Researcher: The target is a YwqK family toxin-antitoxin system antitoxin from unclassified Bacteroidota.

Target sequence: MKTISQLFPVALMTLFFIGCGPELKKNYWENGNTRSILEYKGEMLNGTATWYFENGNKEQEVTYLNNELNGPMIRWYSNGMVETTTIYVLGNLEGKALTYNEKGRLISEENYLRDTLNGSFAIWYDDGTYKIKGQYDMGLFNGQWTYYDVLGSIIGVGNYVKGTGMQKAWWPNGKLKREIPYVNNLKEGVERWFDENGDLENTVYYRDGTRIENPE

Starting nanobody, numbered sequentially: EVQLVESGGGVVQPGGSLRLSCAASGFTVGFFIMHWVRQAPGKGPEWVSSINEGDGTTLYADSVKGRFTISRDNSKNTLYLQMNSLRPEDTALYYCARTNHPAVIGYDLDLLIDYSSQGTLVTVSS

Predicted structure:
């Protein structure tokens, strides 16, 4: 899947003078407020590209090098709080990507290597407690993944080696609720669901992540 | 405030058509991957279709390919789902959703949705 690497299709030629700064292309909302400011060198996006909400607050700011994303990318909510920070190197996501809620609390952390999830992964509830904690090995689930309820109790665990393993979940009474096998990040084999009394309630079969009928 | 408000649901006979709309506020739809998801009574959510940020590349679930078309109008900040040749199994609550991640290689799309609409009911009576 390709990230946003396409320019908005507005190619505007302007005259440049030797020693002048970069060409700026501005667009406006119907109320006259600035909607976007895009920095060009010749016909290429080069430098900062900024979009604004109608209220004048920034919506998105990216950094380009010759039409490629290269440097920080920041998104904001209309109230001015940061929504997302990411880093690009020559068109690829690299390093830490952070997402916040509208009140400024961190709600997700992802780590990338060349557009691919790699390293720690976390999602939090709005109160700052963990919702999901795990890690990736080049896009594949790896190590222990832990799933929490809103009270901070562990309700599920996945154990993987490069996308292959088992996810289990439990009822509050401690009985097994479900078990799901994975191969290469995809459900593979027999997914089982149990009721609160420990009785098998449902069986679902998967091949390459696709639900299939009982192969027997 | 980020909001998604859908409309266009209703009752239609098999073979009929409906067009769903999803009006967005608080963000530019073209900056995000947008989705249509449906949930039949007593079933879990089922992904229907997506449209990529920027270039607008579209994807469809096999069950709807050739019958449904996702599109967007950036000037109205609105997402659409044109639903043709409707079948009784298309009966569901339909909602639109946004993904707040620039690019993700993985298979767990449920972790990527950060905002969704309430849903509009589509009933295809046989």

Modeller: All structures and binding outcomes here are computed rather than measured.

Researcher: The first round changes binder glycine 26 to arginine, phenylalanine 27 to leucine and phenylalanine 31 to aspartate. Is the prediction a stronger binder, a weaker binder or no change?

Modeller: A weaker binder, so the starting design remains the current lead. Binder Phe31 rests against target Trp51, Glu59 and Gln60, with a backbone hydrogen bond to Arg75, while binder positions 26 and 27 only graze the surface. The variant cannot be placed reliably. Losing the Phe31 ring is a plausible cause, but this round doesn't isolate it.

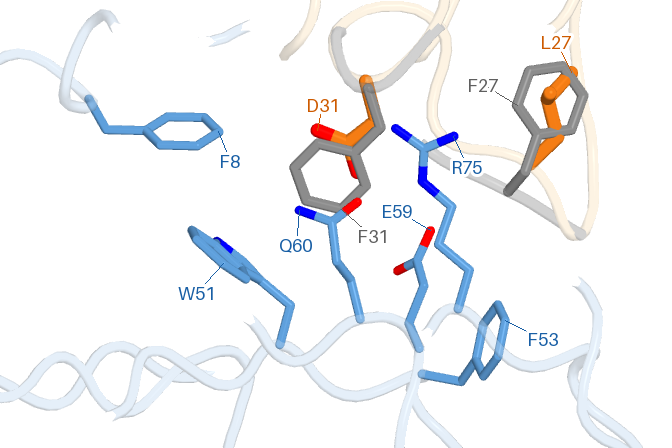
Phenylalanine 31 to aspartate and phenylalanine 27 to leucine are overlaid on the earlier pose, old side chains gray and new ones orange, with target residues including Trp51, Phe53 and Glu59 in blue. These views use one predicted model apiece and draw its polar contacts as dashes; a bond that most other predictions lack is treated as absent in the text.

Researcher: Does alanine 103 to arginine strengthen or weaken the modelled complex?

Modeller: It strengthens it greatly in the prediction, and this becomes the current lead. The alanine has no stable contact. With arginine the pose shifts, and the side chain lies against target Leu93, Tyr112, Asp115 and Leu117, forming a salt bridge with Asp115. Its long stem probably suits the nonpolar residues while its positive tip reaches the acid.

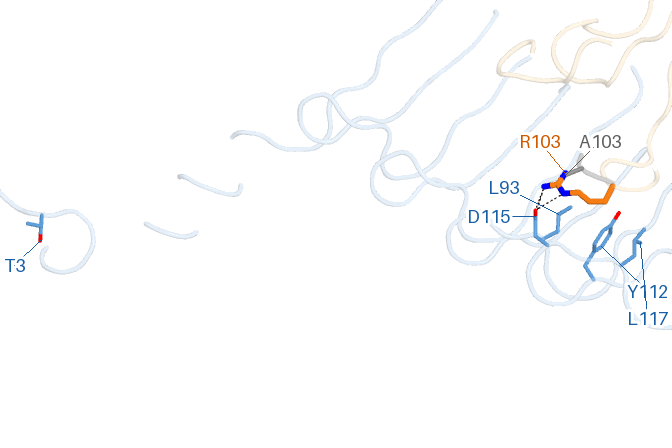
Alanine 103 to arginine is shown with target Leu93, Tyr112, Asp115 and Leu117.

Researcher: Assess whether phenylalanine 32 to tyrosine damages predicted binding.

Modeller: It doesn't; predicted binding is about the same, and the substitution isn't kept. Either ring sits against target Arg75. The new hydroxyl hydrogen-bonds to target Glu83, but binder Val2 loses contact with target Tyr77, which may offset the gain.

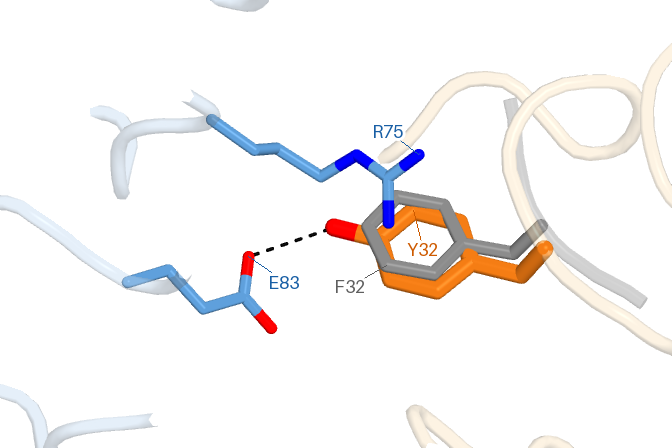
Phenylalanine 32 to tyrosine is shown with target Arg75 and Glu83.

Researcher: Where does arginine 103 to tyrosine fall: stronger, weaker or unchanged?

Modeller: Predicted binding is far weaker, so arginine stays. The pose moves, and tyrosine keeps neither the salt bridge to target Asp115 nor the surrounding packing. A stiff, neutral ring seems a poor replacement for a flexible, charged chain.

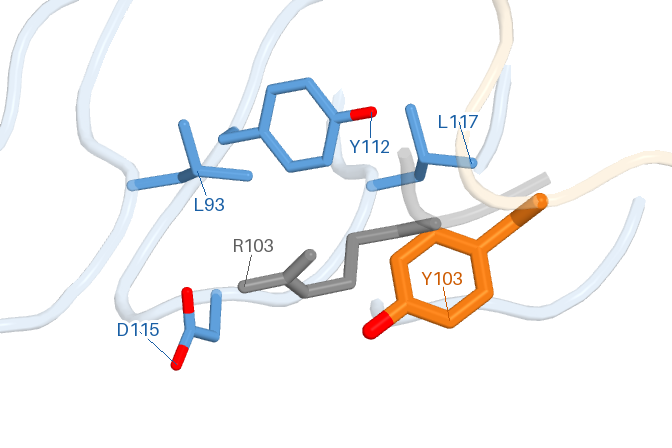
Arginine 103 to tyrosine appears with target Leu93, Tyr112, Asp115 and Leu117.

Researcher: Does arginine 103 to tryptophan strengthen or weaken the complex?

Modeller: It is predicted to weaken it sharply and is dropped. Tryptophan finds no lasting partner, and binder Val104 parts from target Leu117. In the shifted pose, binder Glu1 and Val2 gain backbone hydrogen bonds to target Glu102, apparently too little compensation.

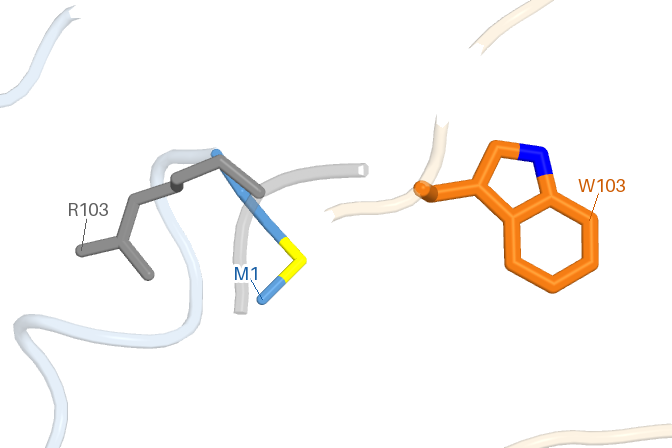
Arginine 103 to tryptophan is shown with target Met1, the old binder overlaid on the new pose.

Researcher: Is binding damaged by combining phenylalanine 32 to tyrosine, isoleucine 105 to threonine and aspartate 110 to alanine?

Modeller: It isn't; predicted binding improves, and all three enter the current lead. Binder Tyr32 again hydrogen-bonds to target Glu83, and the contact with target Tyr77 is again lost. Binder Thr105 now brushes target Leu117, while position 110 has no settled contact before or after. Tyrosine alone makes little difference, and these contacts don't explain why the combination does better.

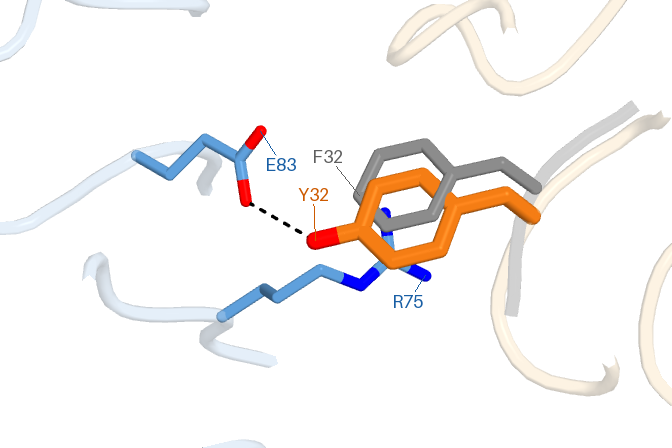
Phenylalanine 32 to tyrosine appears beside target Arg75 and Glu83.

Researcher: Sort this round as stronger, weaker or unchanged: glycine 26 to serine, arginine 98 to glutamate and tyrosine 107 to phenylalanine.

Modeller: A much weaker binder is predicted, and nothing is kept. In the current lead, binder Arg98 forms a salt bridge with target Glu83, and binder Tyr107 leans on target Phe121. The variant has no dependable pose. Glutamate could turn attraction to Glu83 into repulsion, though the other substitutions may contribute.

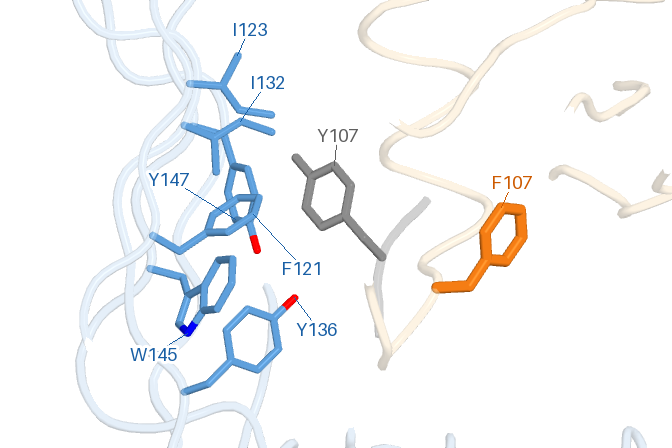
Tyrosine 107 to phenylalanine is shown with target Phe121, Ile123, Ile132 and Trp145.

Researcher: On the current lead, does arginine 103 to tryptophan strengthen or weaken the complex?

Modeller: It greatly weakens the modelled complex, so arginine remains. The pose shifts, and tryptophan settles against target Lys2, giving up the salt bridge to Asp115 and the packing with Leu93 and Tyr112.

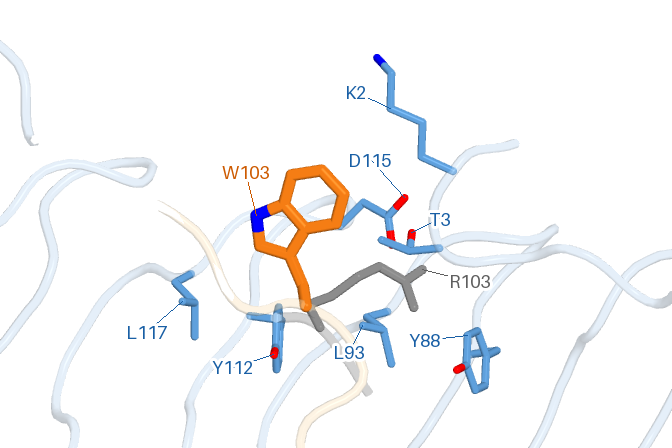
Arginine 103 to tryptophan appears with target Lys2, Leu93, Tyr112 and Asp115.

Researcher: Assess whether phenylalanine 31 to glutamate damages binding.

Modeller: It does; predicted binding suffers badly, and phenylalanine stays. Without the ring against target Trp51, Glu59 and Gln60, no reliable pose emerges. Glutamate probably both removes a broad packing surface and brings negative charge near target Glu59. Unlike the first round, this isolates position 31.

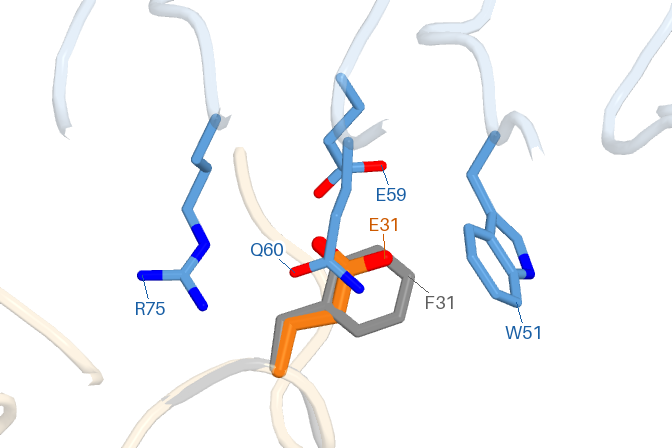
Phenylalanine 31 to glutamate is overlaid on the earlier pose with target Trp51, Glu59, Gln60 and Arg75.

Researcher: Does tyrosine 107 to isoleucine give a stronger binder, a weaker one or no change?

Modeller: A stronger binder is predicted, and it becomes the current lead. Tyrosine meets target Phe121, whereas isoleucine also reaches Phe141 and Trp145. A compact, branched hydrocarbon seems to fit this aromatic patch better. Nearby, binder His101 moves its packing from target Glu110 to Ile123, binder Val104 gains target Phe121, and binder Leu111 adds a backbone hydrogen bond to target Lys131.

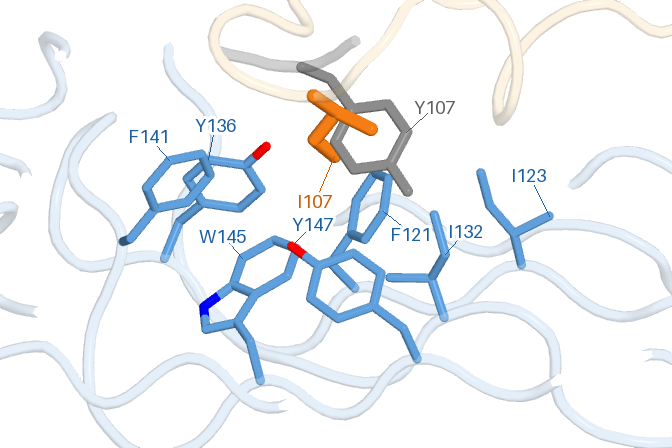
Tyrosine 107 to isoleucine is shown with target Phe121, Phe141 and Trp145.

Researcher: Does arginine 98 to tyrosine strengthen or weaken the complex?

Modeller: It is predicted to weaken it severely and isn't kept. The salt bridge to target Glu83 gives way to a glancing touch, suggesting that positive charge matters here. Binder Asn100 switches a hydrogen bond from target Thr84 to Glu83, and binder Asp108 loses its salt bridge to target Arg178.

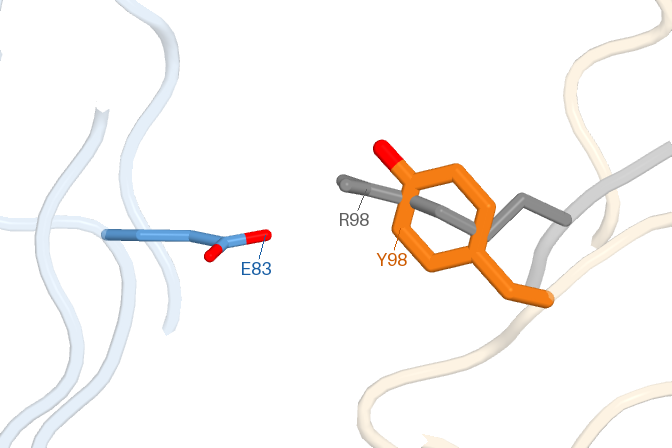
Arginine 98 to tyrosine is shown with target Glu83.

Researcher: Do isoleucine 107 to leucine, leucine 111 to phenylalanine and aspartate 114 to glutamate together damage binding?

Modeller: They don't; computed binding holds about steady, and the current lead stands. Leucine meets the same aromatic patch, and phenylalanine keeps the packing against target Lys131, Ile132 and Tyr147. Either acid at binder position 114 sits near the like-charged target Glu83. The backbone hydrogen bond to target Lys131 and the bridge to Arg178 disappear, so preserved packing may matter more than those links.

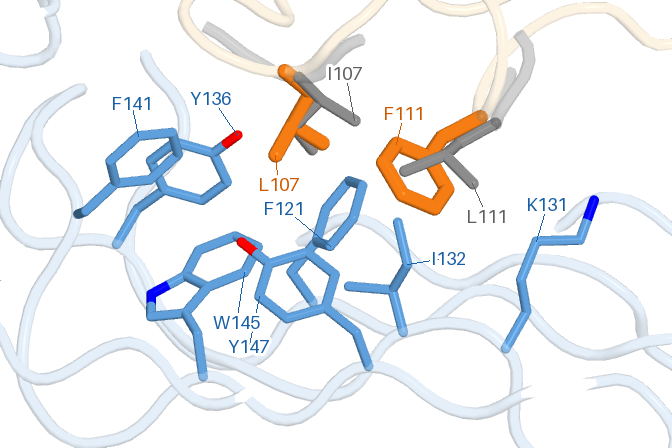
Isoleucine 107 to leucine and leucine 111 to phenylalanine appear with target Phe121, Lys131, Ile132, Phe141, Trp145 and Tyr147.

Researcher: Sort glycine 106 to aspartate, isoleucine 107 to tyrosine and leucine 112 to arginine, taken together: stronger, weaker or unchanged?

Modeller: Far weaker by prediction, so none is kept. The pose shifts, binder Asp106 and Tyr107 make no consistent contact, and binder Arg103 leaves target Leu117. Binder Arg112 gains a salt bridge to target Glu110 and packing with Phe121. Position 107 leaving the aromatic patch may outweigh that, but the effects can't be separated.

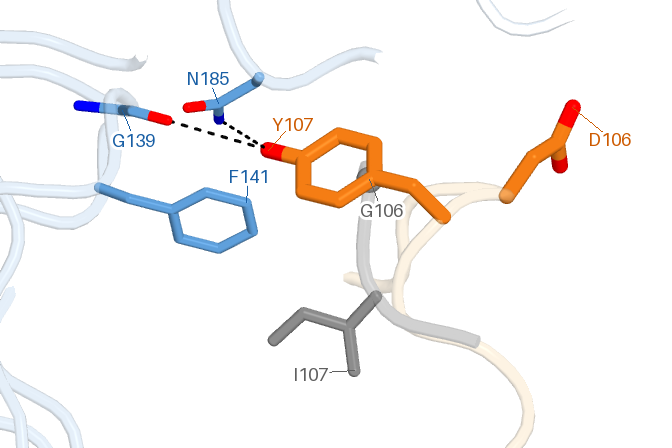
Isoleucine 107 to tyrosine and glycine 106 to aspartate appear with target Gly139, Phe141 and Asn185, the old binder overlaid on the new pose.

Researcher: With binder Ile107 in place, does arginine 103 to tryptophan strengthen or weaken the complex?

Modeller: It weakens the predicted complex greatly and is set aside. Tryptophan holds none of arginine's contacts with target Leu93, Tyr112, Asp115 and Leu117. Neighbouring binder residues pick up packing against target Glu110 and Tyr112, which apparently cannot replace them.

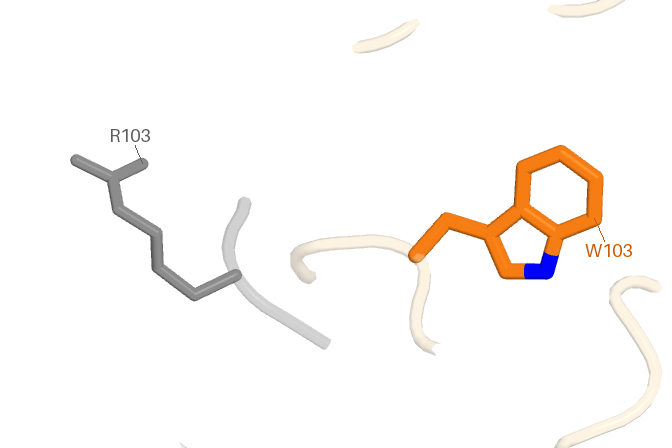
Arginine 103 to tryptophan is shown with the old binder overlaid on the new pose.

Researcher: Assess whether tyrosine 32 to glutamine, proline 102 to leucine and arginine 103 to tyrosine jointly damage binding.

Modeller: They do; predicted binding suffers, and the current lead stays. Glutamine keeps the hydrogen bond to target Glu83 but loses the ring's packing. Leucine loses proline's faint contacts, and binder Tyr103 only skims target Tyr112 and Leu117, with no salt bridge. That fits the other replacements of binder Arg103, though it needn't be the only cause.

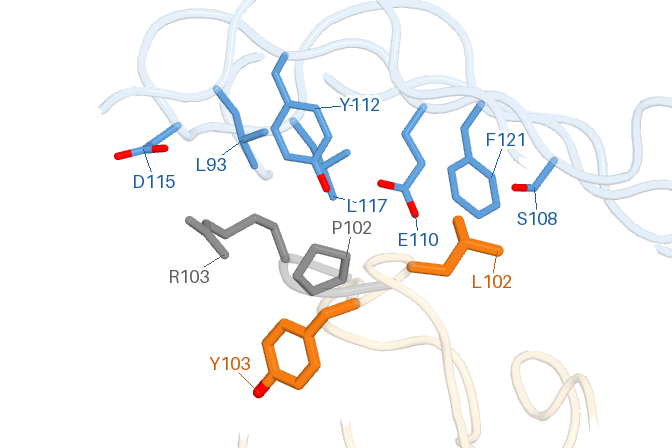
Arginine 103 to tyrosine and proline 102 to leucine appear with target Leu93, Glu110, Tyr112, Asp115 and Leu117.

Researcher: Take glycine 30 to isoleucine, aspartate 55 to glycine and leucine 111 to glutamate. Stronger binder, weaker binder or no change?

Modeller: A weaker binder is predicted, so these are dropped. Binder positions 30 and 55 have no persistent contact either way. Glutamate gains a salt bridge to target Lys131 and still meets Ile132, but loses leucine's backbone hydrogen bond and its packing against Lys131 and Tyr147. The charge pair may not repay the lost nonpolar contact, although the other substitutions could alter loop shape.

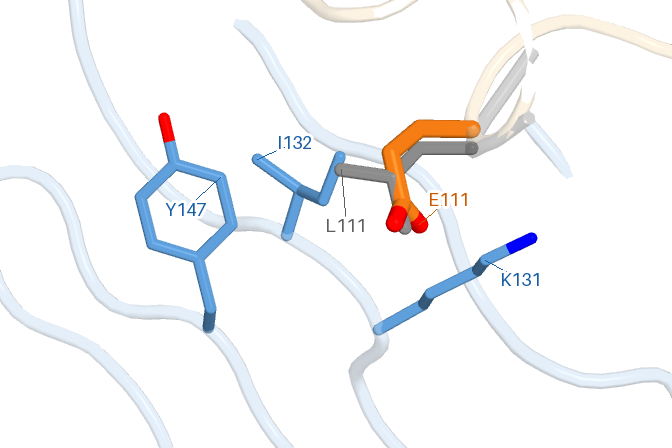
Leucine 111 to glutamate is shown with target Lys131, Ile132 and Tyr147.

Researcher: Which design ranks best overall?

Modeller: The one combining alanine 103 to arginine, phenylalanine 32 to tyrosine, isoleucine 105 to threonine, aspartate 110 to alanine and tyrosine 107 to isoleucine. It is predicted to bind far better than the start, with a confidently modelled interface.

Final sequence: EVQLVESGGGVVQPGGSLRLSCAASGFTVGFYIMHWVRQAPGKGPEWVSSINEGDGTTLYADSVKGRFTISRDNSKNTLYLQMNSLRPEDTALYYCARTNHPRVTGIDLALLIDYSSQGTLVTVSS

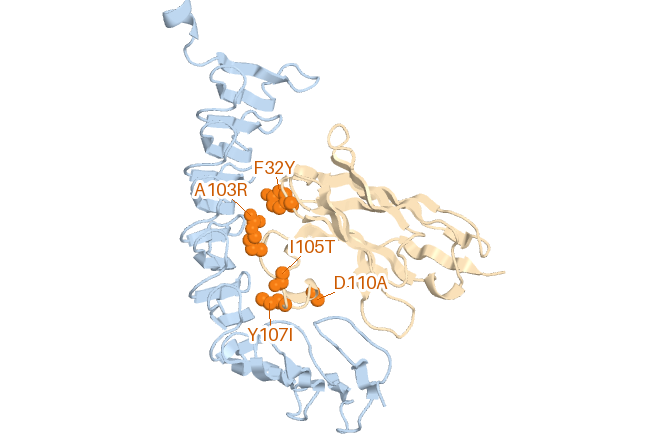
The final complex shows the target in pale blue and the binder in pale orange, with side chains that differ from the start as orange spheres.

Researcher: What does this target want from a binder?

Modeller: The predictions favor arginine at binder positions 98 and 103, paired with target Glu83 and Asp115, and phenylalanine at binder position 31 against target Trp51. They favor an aliphatic side chain at binder position 107 for target Phe121, Phe141 and Trp145, and probably a sizeable hydrophobic one at binder position 111. Leucine at 107 and phenylalanine at 111 appear tolerated in combination. Binder Thr28, Tyr32, Asn100 and His101 supply hydrogen bonds, though an added bond doesn't necessarily improve predicted binding.

The predictions argue against an acid at binder position 31, aromatic rings at 103 and removing the positive charge at 98. Acids at 106 and 111 are also suspect, but that evidence comes only from combined substitutions.